# Mutating a minibinder against a Chromatiales prolyl isomerase

The starting design was a 68-residue minibinder, built from a helix and five strands, set against a peptidyl-prolyl cis-trans isomerase from Chromatiales. Every structure and outcome described here came from a computational model, and none was measured.

Target sequence: MQIEKNVVARLNYVLKDDDGAIIDATQTRVFEYIHGFGNLIPALENQLSGKKEGDRCQITIEPEDAYGLHDETAVIKVPRSRFDPAVELVEGNMVETLGPEGRIEMLILSVDGDEVTVDLNHPLAGLRLHFDVEVGGLRMGHPDEIKHGRVHPGGHHLMVGDSTYMGDWEGGPEVDSTKEQGETRG

Starting binder sequence: MKKRNVSEEDLELLEKKLKDAEIEVVQAFPFQGKISLYVQYRDKNGRWVAFFEVDGDEVTLKQERPRR

A model of the two together, with the target as the first chain:
Amino acid sequence: MQIEKNVVARLNYVLKDDDGAIIDATQTRVFEYIHGFGNLIPALENQLSGKKEGDRCQITIEPEDAYGLHDETAVIKVPRSRFDPAVELVEGNMVETLGPEGRIEMLILSVDGDEVTVDLNHPLAGLRLHFDVEVGGLRMGHPDEIKHGRVHPGGHHLMVGDSTYMGDWEGGPEVDSTKEQGETRG
Amino acid sequence: MKKRNVSEEDLELLEKKLKDAEIEVVQAFPFQGKISLYVQYRDKNGRWVAFFEVDGDEVTLKQERPRR
């Protein structure tokens, strides 16, 4: 069996920056995806096409195709009063704050009296990413996985045949903490 | 949409999560054993970059920032 549309592939990967520092790795975790449905960026999915169990590939992803370029306009100055007085503000730490759209995380770049400089970019923004991928087990996707273009999470405990009965697999309750939209359609 | 590298199912979850927004970019890639979604969108309050984690049939916001 080789990786092609409708095949579920288990991947083992290591992610490094330009200095070779390990940023992420599957290690003992299971990562699976179903091929041909856009679950991975094209640069990675295209490299995996036709691969078999035990095959390896390496792919370099430019920042604009990953976590984005670092946007200097997302580095802003915020008064100290915007933070919980009990929270210690330390350069290099992430802190949470209430933004217009809900809670967001920010990197503290400096603290200068009452002025806190924070970075709203993703911590990996601007990094070129180096994936080293090994193909693990392969299987055909279940009809429901192929219909939705997704692997089922964790437990792999599908509701018996009833999913075809209801059409789409329903997710849990909608949670919209990013905005005050009022209503969520399910 | 300018870029759309995401499954149809995950895009539907984002559309429900980001009701009344115009999603401009979605890119999916592996991170910490899950699918991570890089999203650029526009709504009545401005333009945004957001990162979501896909966990089962849910998407969870991890970071969000304004953009121009």

The binder's second strand lay along the target. On it, A28 made a backbone hydrogen bond with target I41, F29 rested against target I41, A66 and Y67, and P30 sat in a hydrophobic pocket formed by target Y13, F31, L40, L44 and F131. Nearby, binder F51 met target Y67 and H122. Binder R65 formed a salt bridge with target D71, while binder E9, D10 and D57 paired with target R150.

Each candidate was made from the baseline, the best design up to that point, and compared with it.

## K to N at position 17

Changing K to N at position 17 made no appreciable difference to predicted binding. Neither side chain at this helix position held a steady contact with the target, so the lost positive charge probably had no interface role. The baseline stayed.

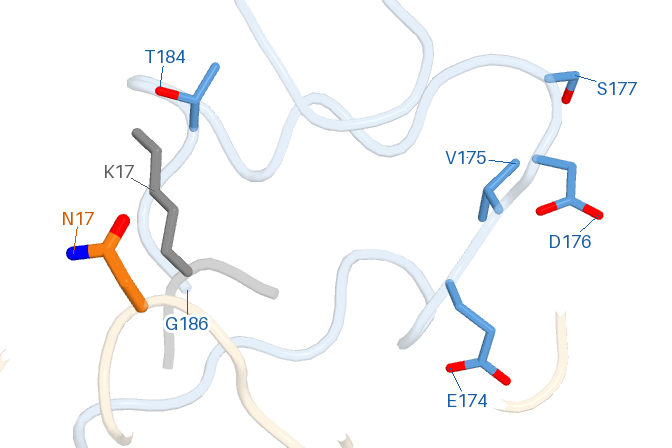
K to N at position 17 near target E174, V175 and D176, with the old side chain gray, the new one orange and target residues blue. Only one of the repeated predictions is pictured each time, with dashes for its possible hydrogen bonds; the discussion ignores those that don't recur across predictions.

## R to L at position 65

With R to L at position 65, the candidate was less likely to bind, by the model, and was dropped. On the fifth strand, arginine had lain against target D71, A74, L120 and N121, forming a salt bridge with D71 and a hydrogen bond with N121. Leucine can make neither bond, which may be why the model could no longer place the binder reliably.

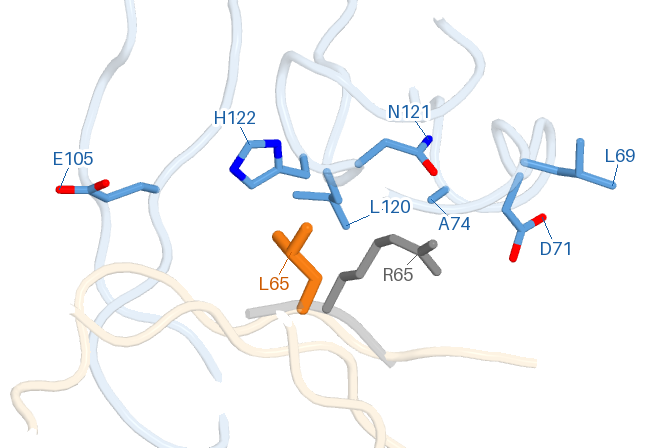
R to L at position 65, with target D71, A74, L120 and N121.

## P to E at position 30

The predicted effect of P to E at position 30 was negative. Proline had occupied the pocket around target Y13, F31 and F131, and without it no dependable binding arrangement emerged. Losing the compact ring probably spoiled the fit, and burying a charge among nonpolar side chains would add to the cost. Proline was retained.

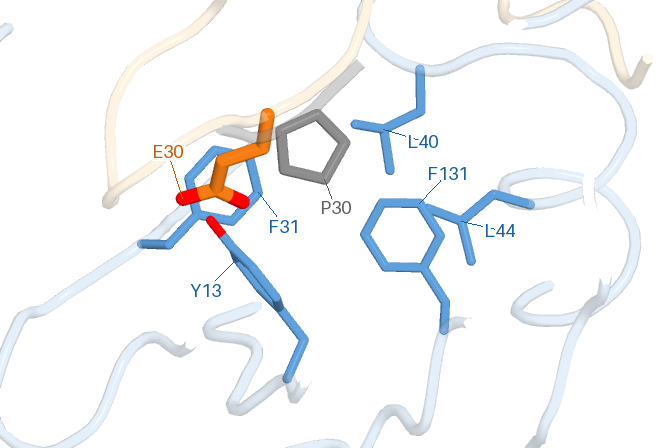
P to E at position 30, laid onto the earlier design's pose, with target Y13, F31, L40, L44 and F131.

## K to V at position 17

K to V at position 17 was neutral in the prediction. Valine, like lysine and asparagine, found no lasting partner on the target. Binder F29 picked up a contact with target I61, but the baseline was not displaced.

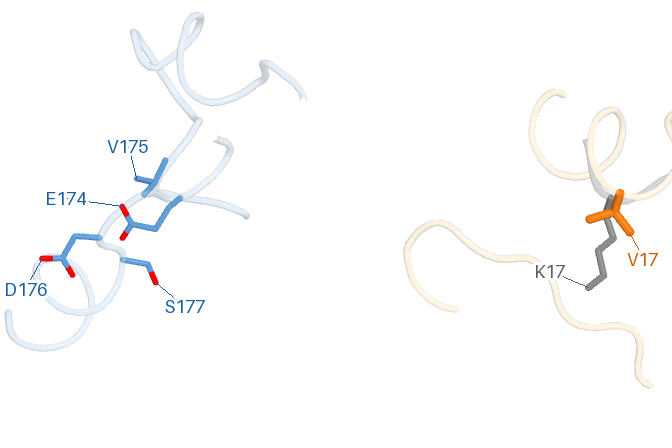
K to V at position 17, with target E174, V175, D176 and S177.

## K to G at position 34, L to K at 61, R to L at 65

This candidate combined K to G at position 34, L to K at position 61 and R to L at position 65, and the model judged it less likely to bind. Its placement was uncertain, and it was discarded. Binder K34 had only grazed target F31, and binder L61 had only grazed target R103. Losing the arginine had already been harmful alone and could account for the result, leaving the effects of the other two mutations unknown.

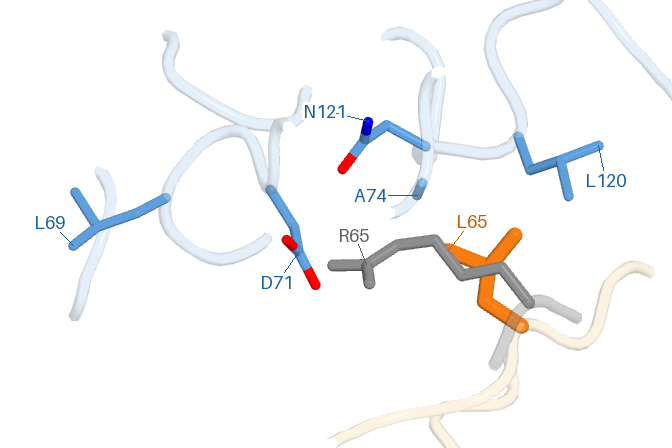
R to L at position 65, with target L69, D71, A74, L120 and N121.

## E to K at position 12

After E to K at position 12, binding looked about as likely as before. Neither residue at this helix position engaged the target steadily. Binder Q63 gained contact with target H122, and binder E9 lost its salt bridge with target R150, which suggested that this bridge was not essential. The baseline stood.

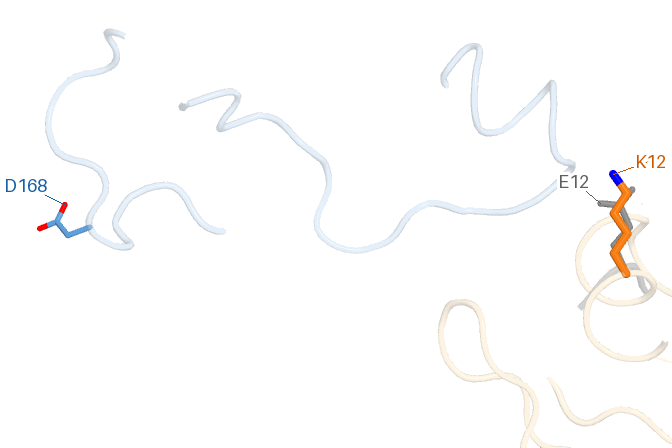
E to K at position 12, with target D168.

## E to D at position 9, P to E at 30, Q to E at 32

Together, E to D at position 9, P to E at position 30 and Q to E at position 32 had a negative predicted effect. Binder E9 had lain against target H148 and R150, and the backbone of binder Q32 had hydrogen-bonded to target Y13 and D24. The candidate had no trustworthy placement in which to check those contacts. Replacing the proline, already unfavorable alone, was a sufficient explanation, and none of the mutations was kept.

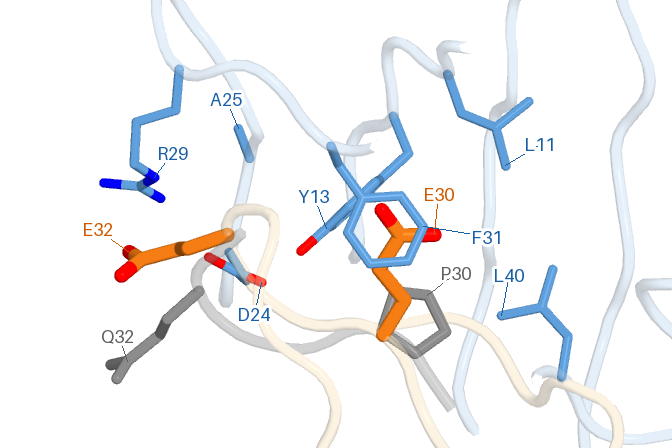
P to E at position 30 and Q to E at position 32, laid onto the earlier design's pose, with target Y13, D24, R29 and F31.

## N to L at position 5

N to L at position 5 left predicted binding essentially unchanged. Both residues, on the first strand, rested against target P42, so this contact apparently accepted either a polar or a nonpolar side chain. Binder Q63 again reached target H122. Asparagine remained.

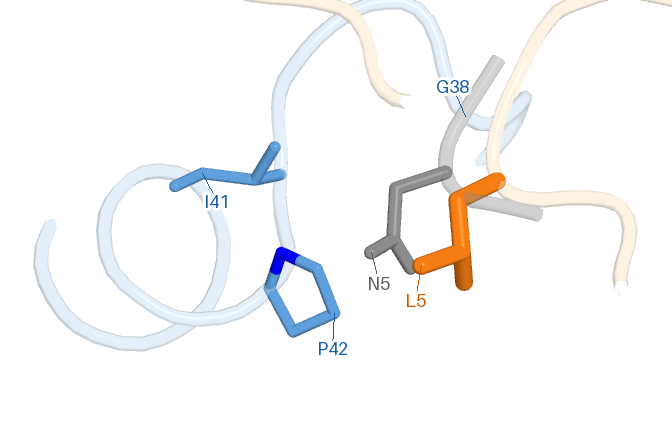
N to L at position 5, with target G38, I41 and P42.

## P to I at position 30

By the model, P to I at position 30 made the binder less likely to bind. Isoleucine is hydrophobic, like the pocket that had held the proline, yet it too left the binder without a reliable position. The site therefore seemed to need proline's shape or its restraint on the backbone, a plausible preference for an enzyme that acts on prolines. The mutation was not kept.

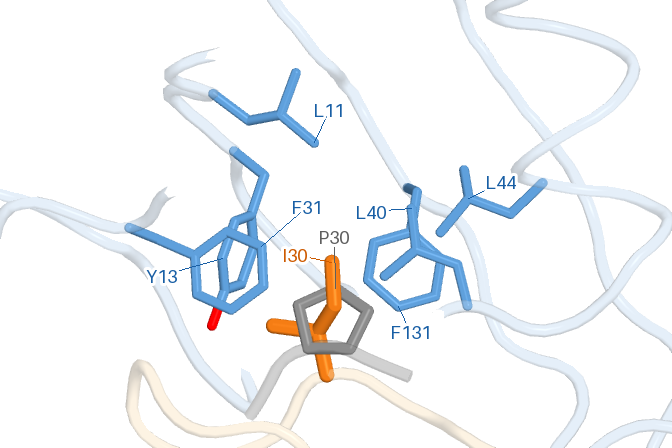
P to I at position 30, with target Y13, F31, L40, L44 and F131.

## F to W at position 51

For F to W at position 51, the predicted effect was positive, and the candidate became the baseline. Tryptophan, on the fourth strand, kept phenylalanine's contacts with target Y67 and H122, and its larger ring may have covered them more fully. Binder Q27 gained a hydrogen bond to the backbone of target E64 and binder Y38 settled against target G68, although binder F29 lost touch with target I41.

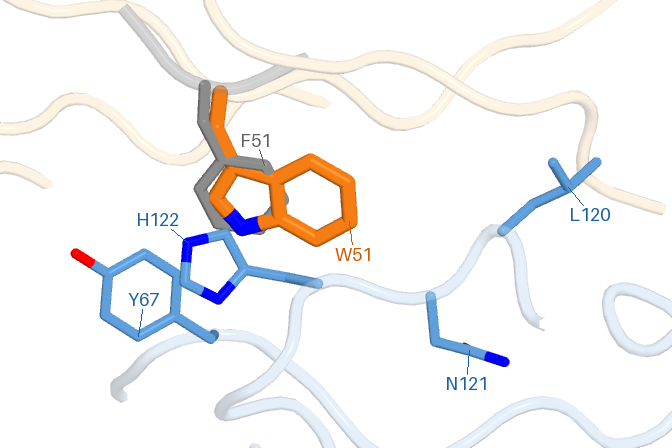
F to W at position 51, with target Y67, L120, N121 and H122.

## D to K at position 10

The model rated D to K at position 10 about level with the baseline, which stayed. In that baseline, the aspartate only brushed target N39 and R150. Lysine hydrogen-bonded to N39 and binder F29 regained target I41, but binder V6 and S7 lost their backbone bonds to target G38. These gains and losses may have cancelled.

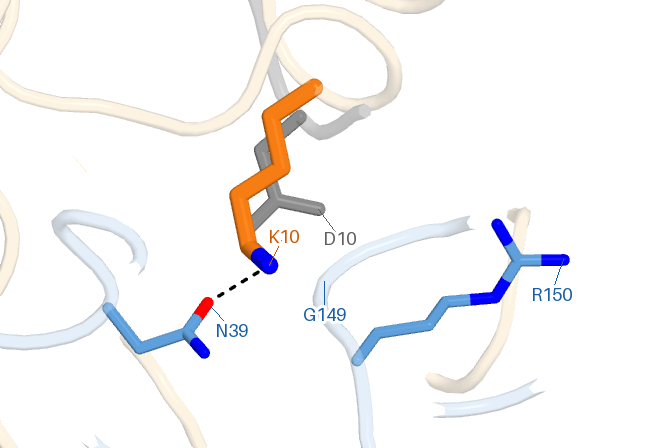
D to K at position 10, with target N39, G149 and R150.

## F to S at position 29

F to S at position 29 gave a candidate more likely to bind, by the model, and it became the baseline. Phenylalanine had touched target A66 and Y67, whereas serine touched I41 and Y67. Binder P30 gained a backbone hydrogen bond to target Y67, and binder F31 reached target Y67 and H122. The smaller residue may have let the strand seat better, outweighing lost contacts at binder N5, S7 and Q27.

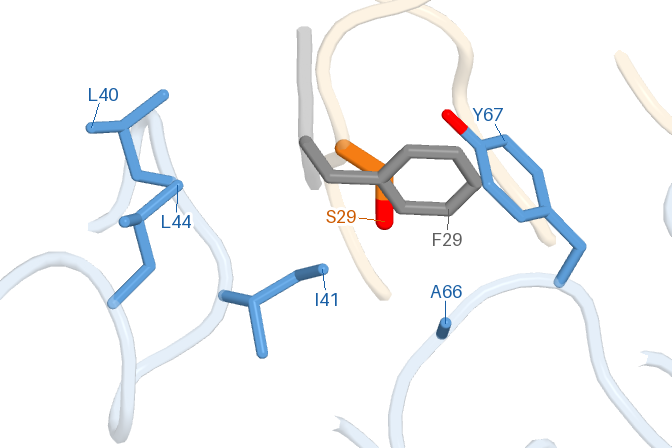
F to S at position 29, with target I41, A66 and Y67.

## D to F at position 10, Y to H at 38, R to G at 68

The combination of D to F at position 10, Y to H at position 38 and R to G at position 68 had a strongly negative predicted effect and was discarded. Phenylalanine still touched target R150 but could not make the salt bridge that aspartate formed in this baseline. Histidine lost tyrosine's contacts with target Y67 and G68, and glycine lost a faint one with target T73. Binder K3, N5 and V6 also lost contacts, despite a few gains elsewhere. Since position 10 had tolerated lysine, the lost tyrosine was a reasonable suspect, but no candidate tested it alone.

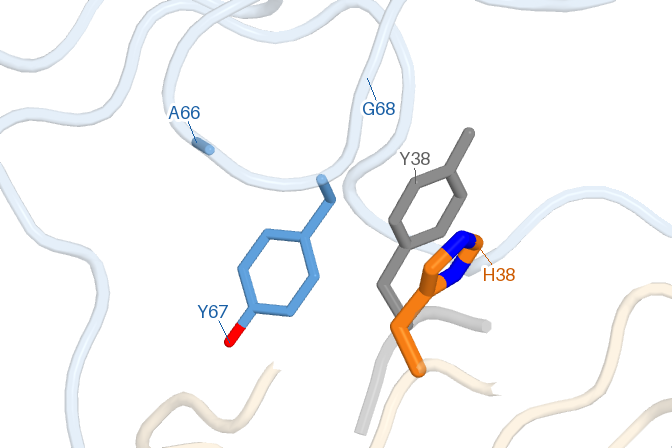
Y to H at position 38, with target A66, Y67 and G68.

## L to M at position 61

With L to M at position 61, the model found binding less likely, so the baseline stayed. Leucine, on the fifth strand, had rested against target E101 and I104, while methionine held no steady contact. Binder R65 gained contact with target L120 and N121, but binder W51 lost its hydrogen bond to the backbone of target Y67 and its contact with N121. Binder Q32 also lost a backbone bond to target R29. In these surroundings, the more flexible side chain apparently failed to settle.

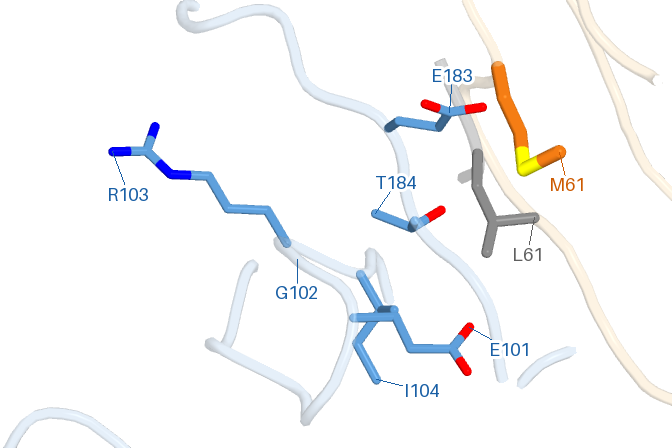
L to M at position 61, with target E101, R103 and I104.

## S to Q at position 36

The predicted effect of S to Q at position 36 was negative, and serine was retained. Serine, on the third strand, had only skimmed target Y67 and H122. Glutamine made a hydrogen bond to H122, but binder Q32 and W51 lost their bonds to target R29 and Y67, respectively, and binder Q63 left target N121. The longer side chain may have crowded the site, costing more than its new bond returned.

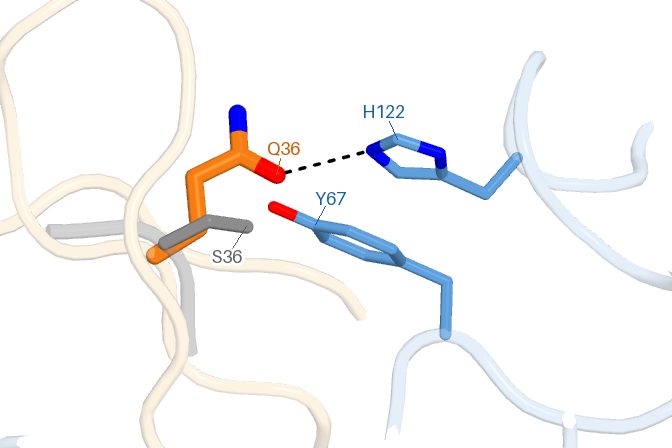
S to Q at position 36, with target Y67 and H122.

## Q to E at position 40, L to M at 61, E to A at 64

A candidate carrying Q to E at position 40, L to M at position 61 and E to A at position 64 was more likely to bind, by the model, and became the baseline. Position 40 had no steady target contact before or after. Methionine now lay against target P100 as well as leucine's partners, E101 and I104. Alanine also met P100, where glutamate had only brushed target E101, I104 and L120.

Because methionine alone had been unfavorable, its effect seemed to depend on the accompanying mutations. Removing a negative charge near target E101 may have helped the strand settle, but the contributions could not be separated.

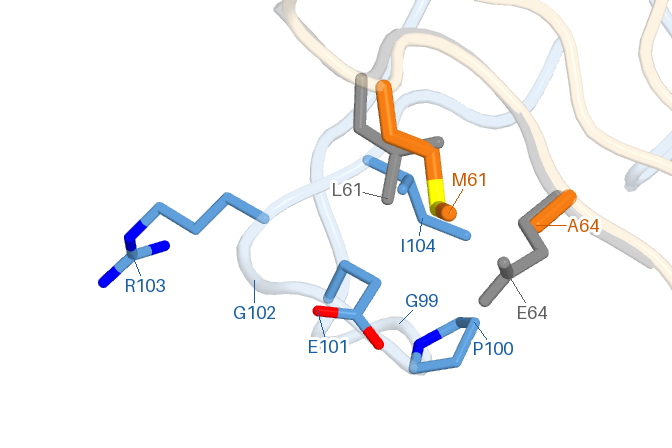
L to M at position 61 and E to A at position 64, with target P100, E101 and I104.

## L to N at position 13, K to P at 19, S to Q at 36

L to N at position 13, K to P at position 19 and S to Q at position 36 together made binding far less likely in the model, and none was kept. Position 13 grazed target R150 before and after, and loop position 19 had no steady contact either way. Glutamine again bonded to target H122, while binder N5, Q27 and Q63 lost contacts with target G38, A66 and N121, respectively. The contacts did not explain the size of the drop. The asparagine or proline may have disturbed the binder's own fold.

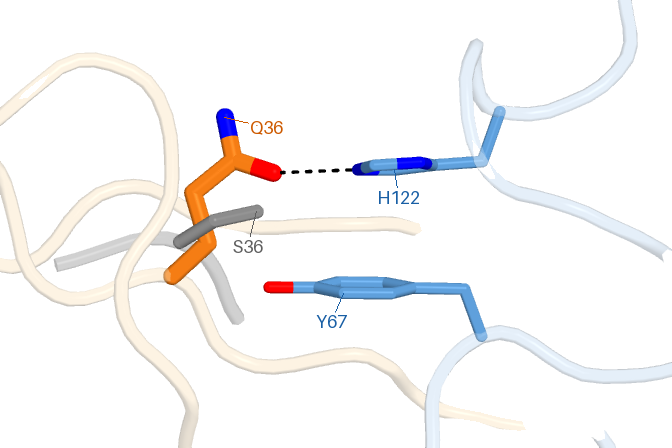
S to Q at position 36, with target Y67 and H122.

## A to N at position 28

A to N at position 28 had a negative predicted effect, and alanine stayed. Asparagine still touched target N39 and hydrogen-bonded to its backbone, but the backbone pairing with target I41 disappeared. Binder Q27, P30 and F31 lost contact with target A66, Y13 and H122, respectively, though binder Q32 gained contact with target D24. The larger residue probably nudged the strand out of position.

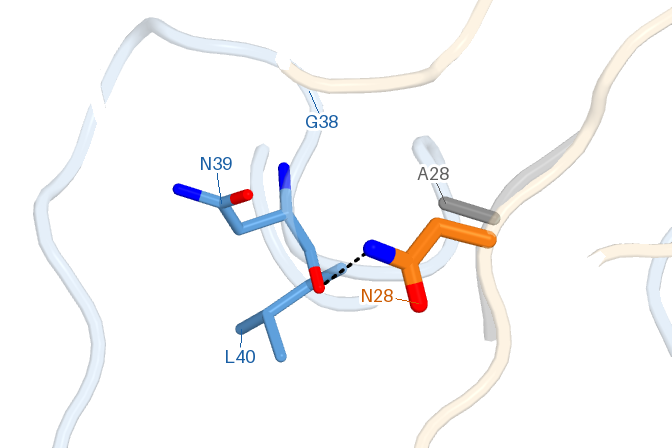
A to N at position 28, with target G38, N39 and L40.

## The final design

The best design carried F to S at position 29, Q to E at position 40, F to W at position 51, L to M at position 61 and E to A at position 64. By the model, it was far more likely to bind than the starting design, and its interface was predicted with confidence.

Final binder sequence: MKKRNVSEEDLELLEKKLKDAEIEVVQASPFQGKISLYVEYRDKNGRWVAWFEVDGDEVTMKQARPRR

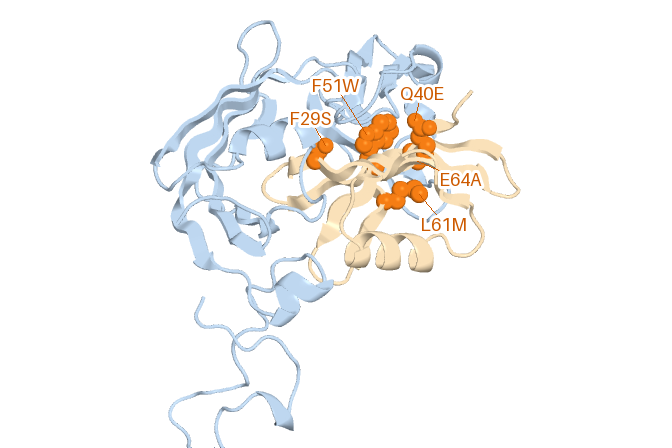
The final complex, with the target pale blue, the binder pale orange and side chains that differ from the start as orange spheres.

## What this target wants from a binder

The predictions favored proline at binder position 30, in the pocket formed by target Y13, F31, L40 and F131. They favored small residues just before it: alanine at 28, its backbone paired with target I41, and serine at 29. Tryptophan at binder position 51 suited target Y67 and H122, and arginine at 65 suited target D71 and N121. Binder F31 and Y38 also lay against target Y67, though neither was tested alone. Methionine at 61 and alanine at 64 covered target P100 and were favored only as a set with glutamate at 40.

The predictions argued against replacing binder P30 or R65, and against enlarging A28 or S36, where an added hydrogen bond came at the expense of existing contacts. Binder positions 5, 10, 12 and 17 tolerated the single mutations tried, with no predicted gain.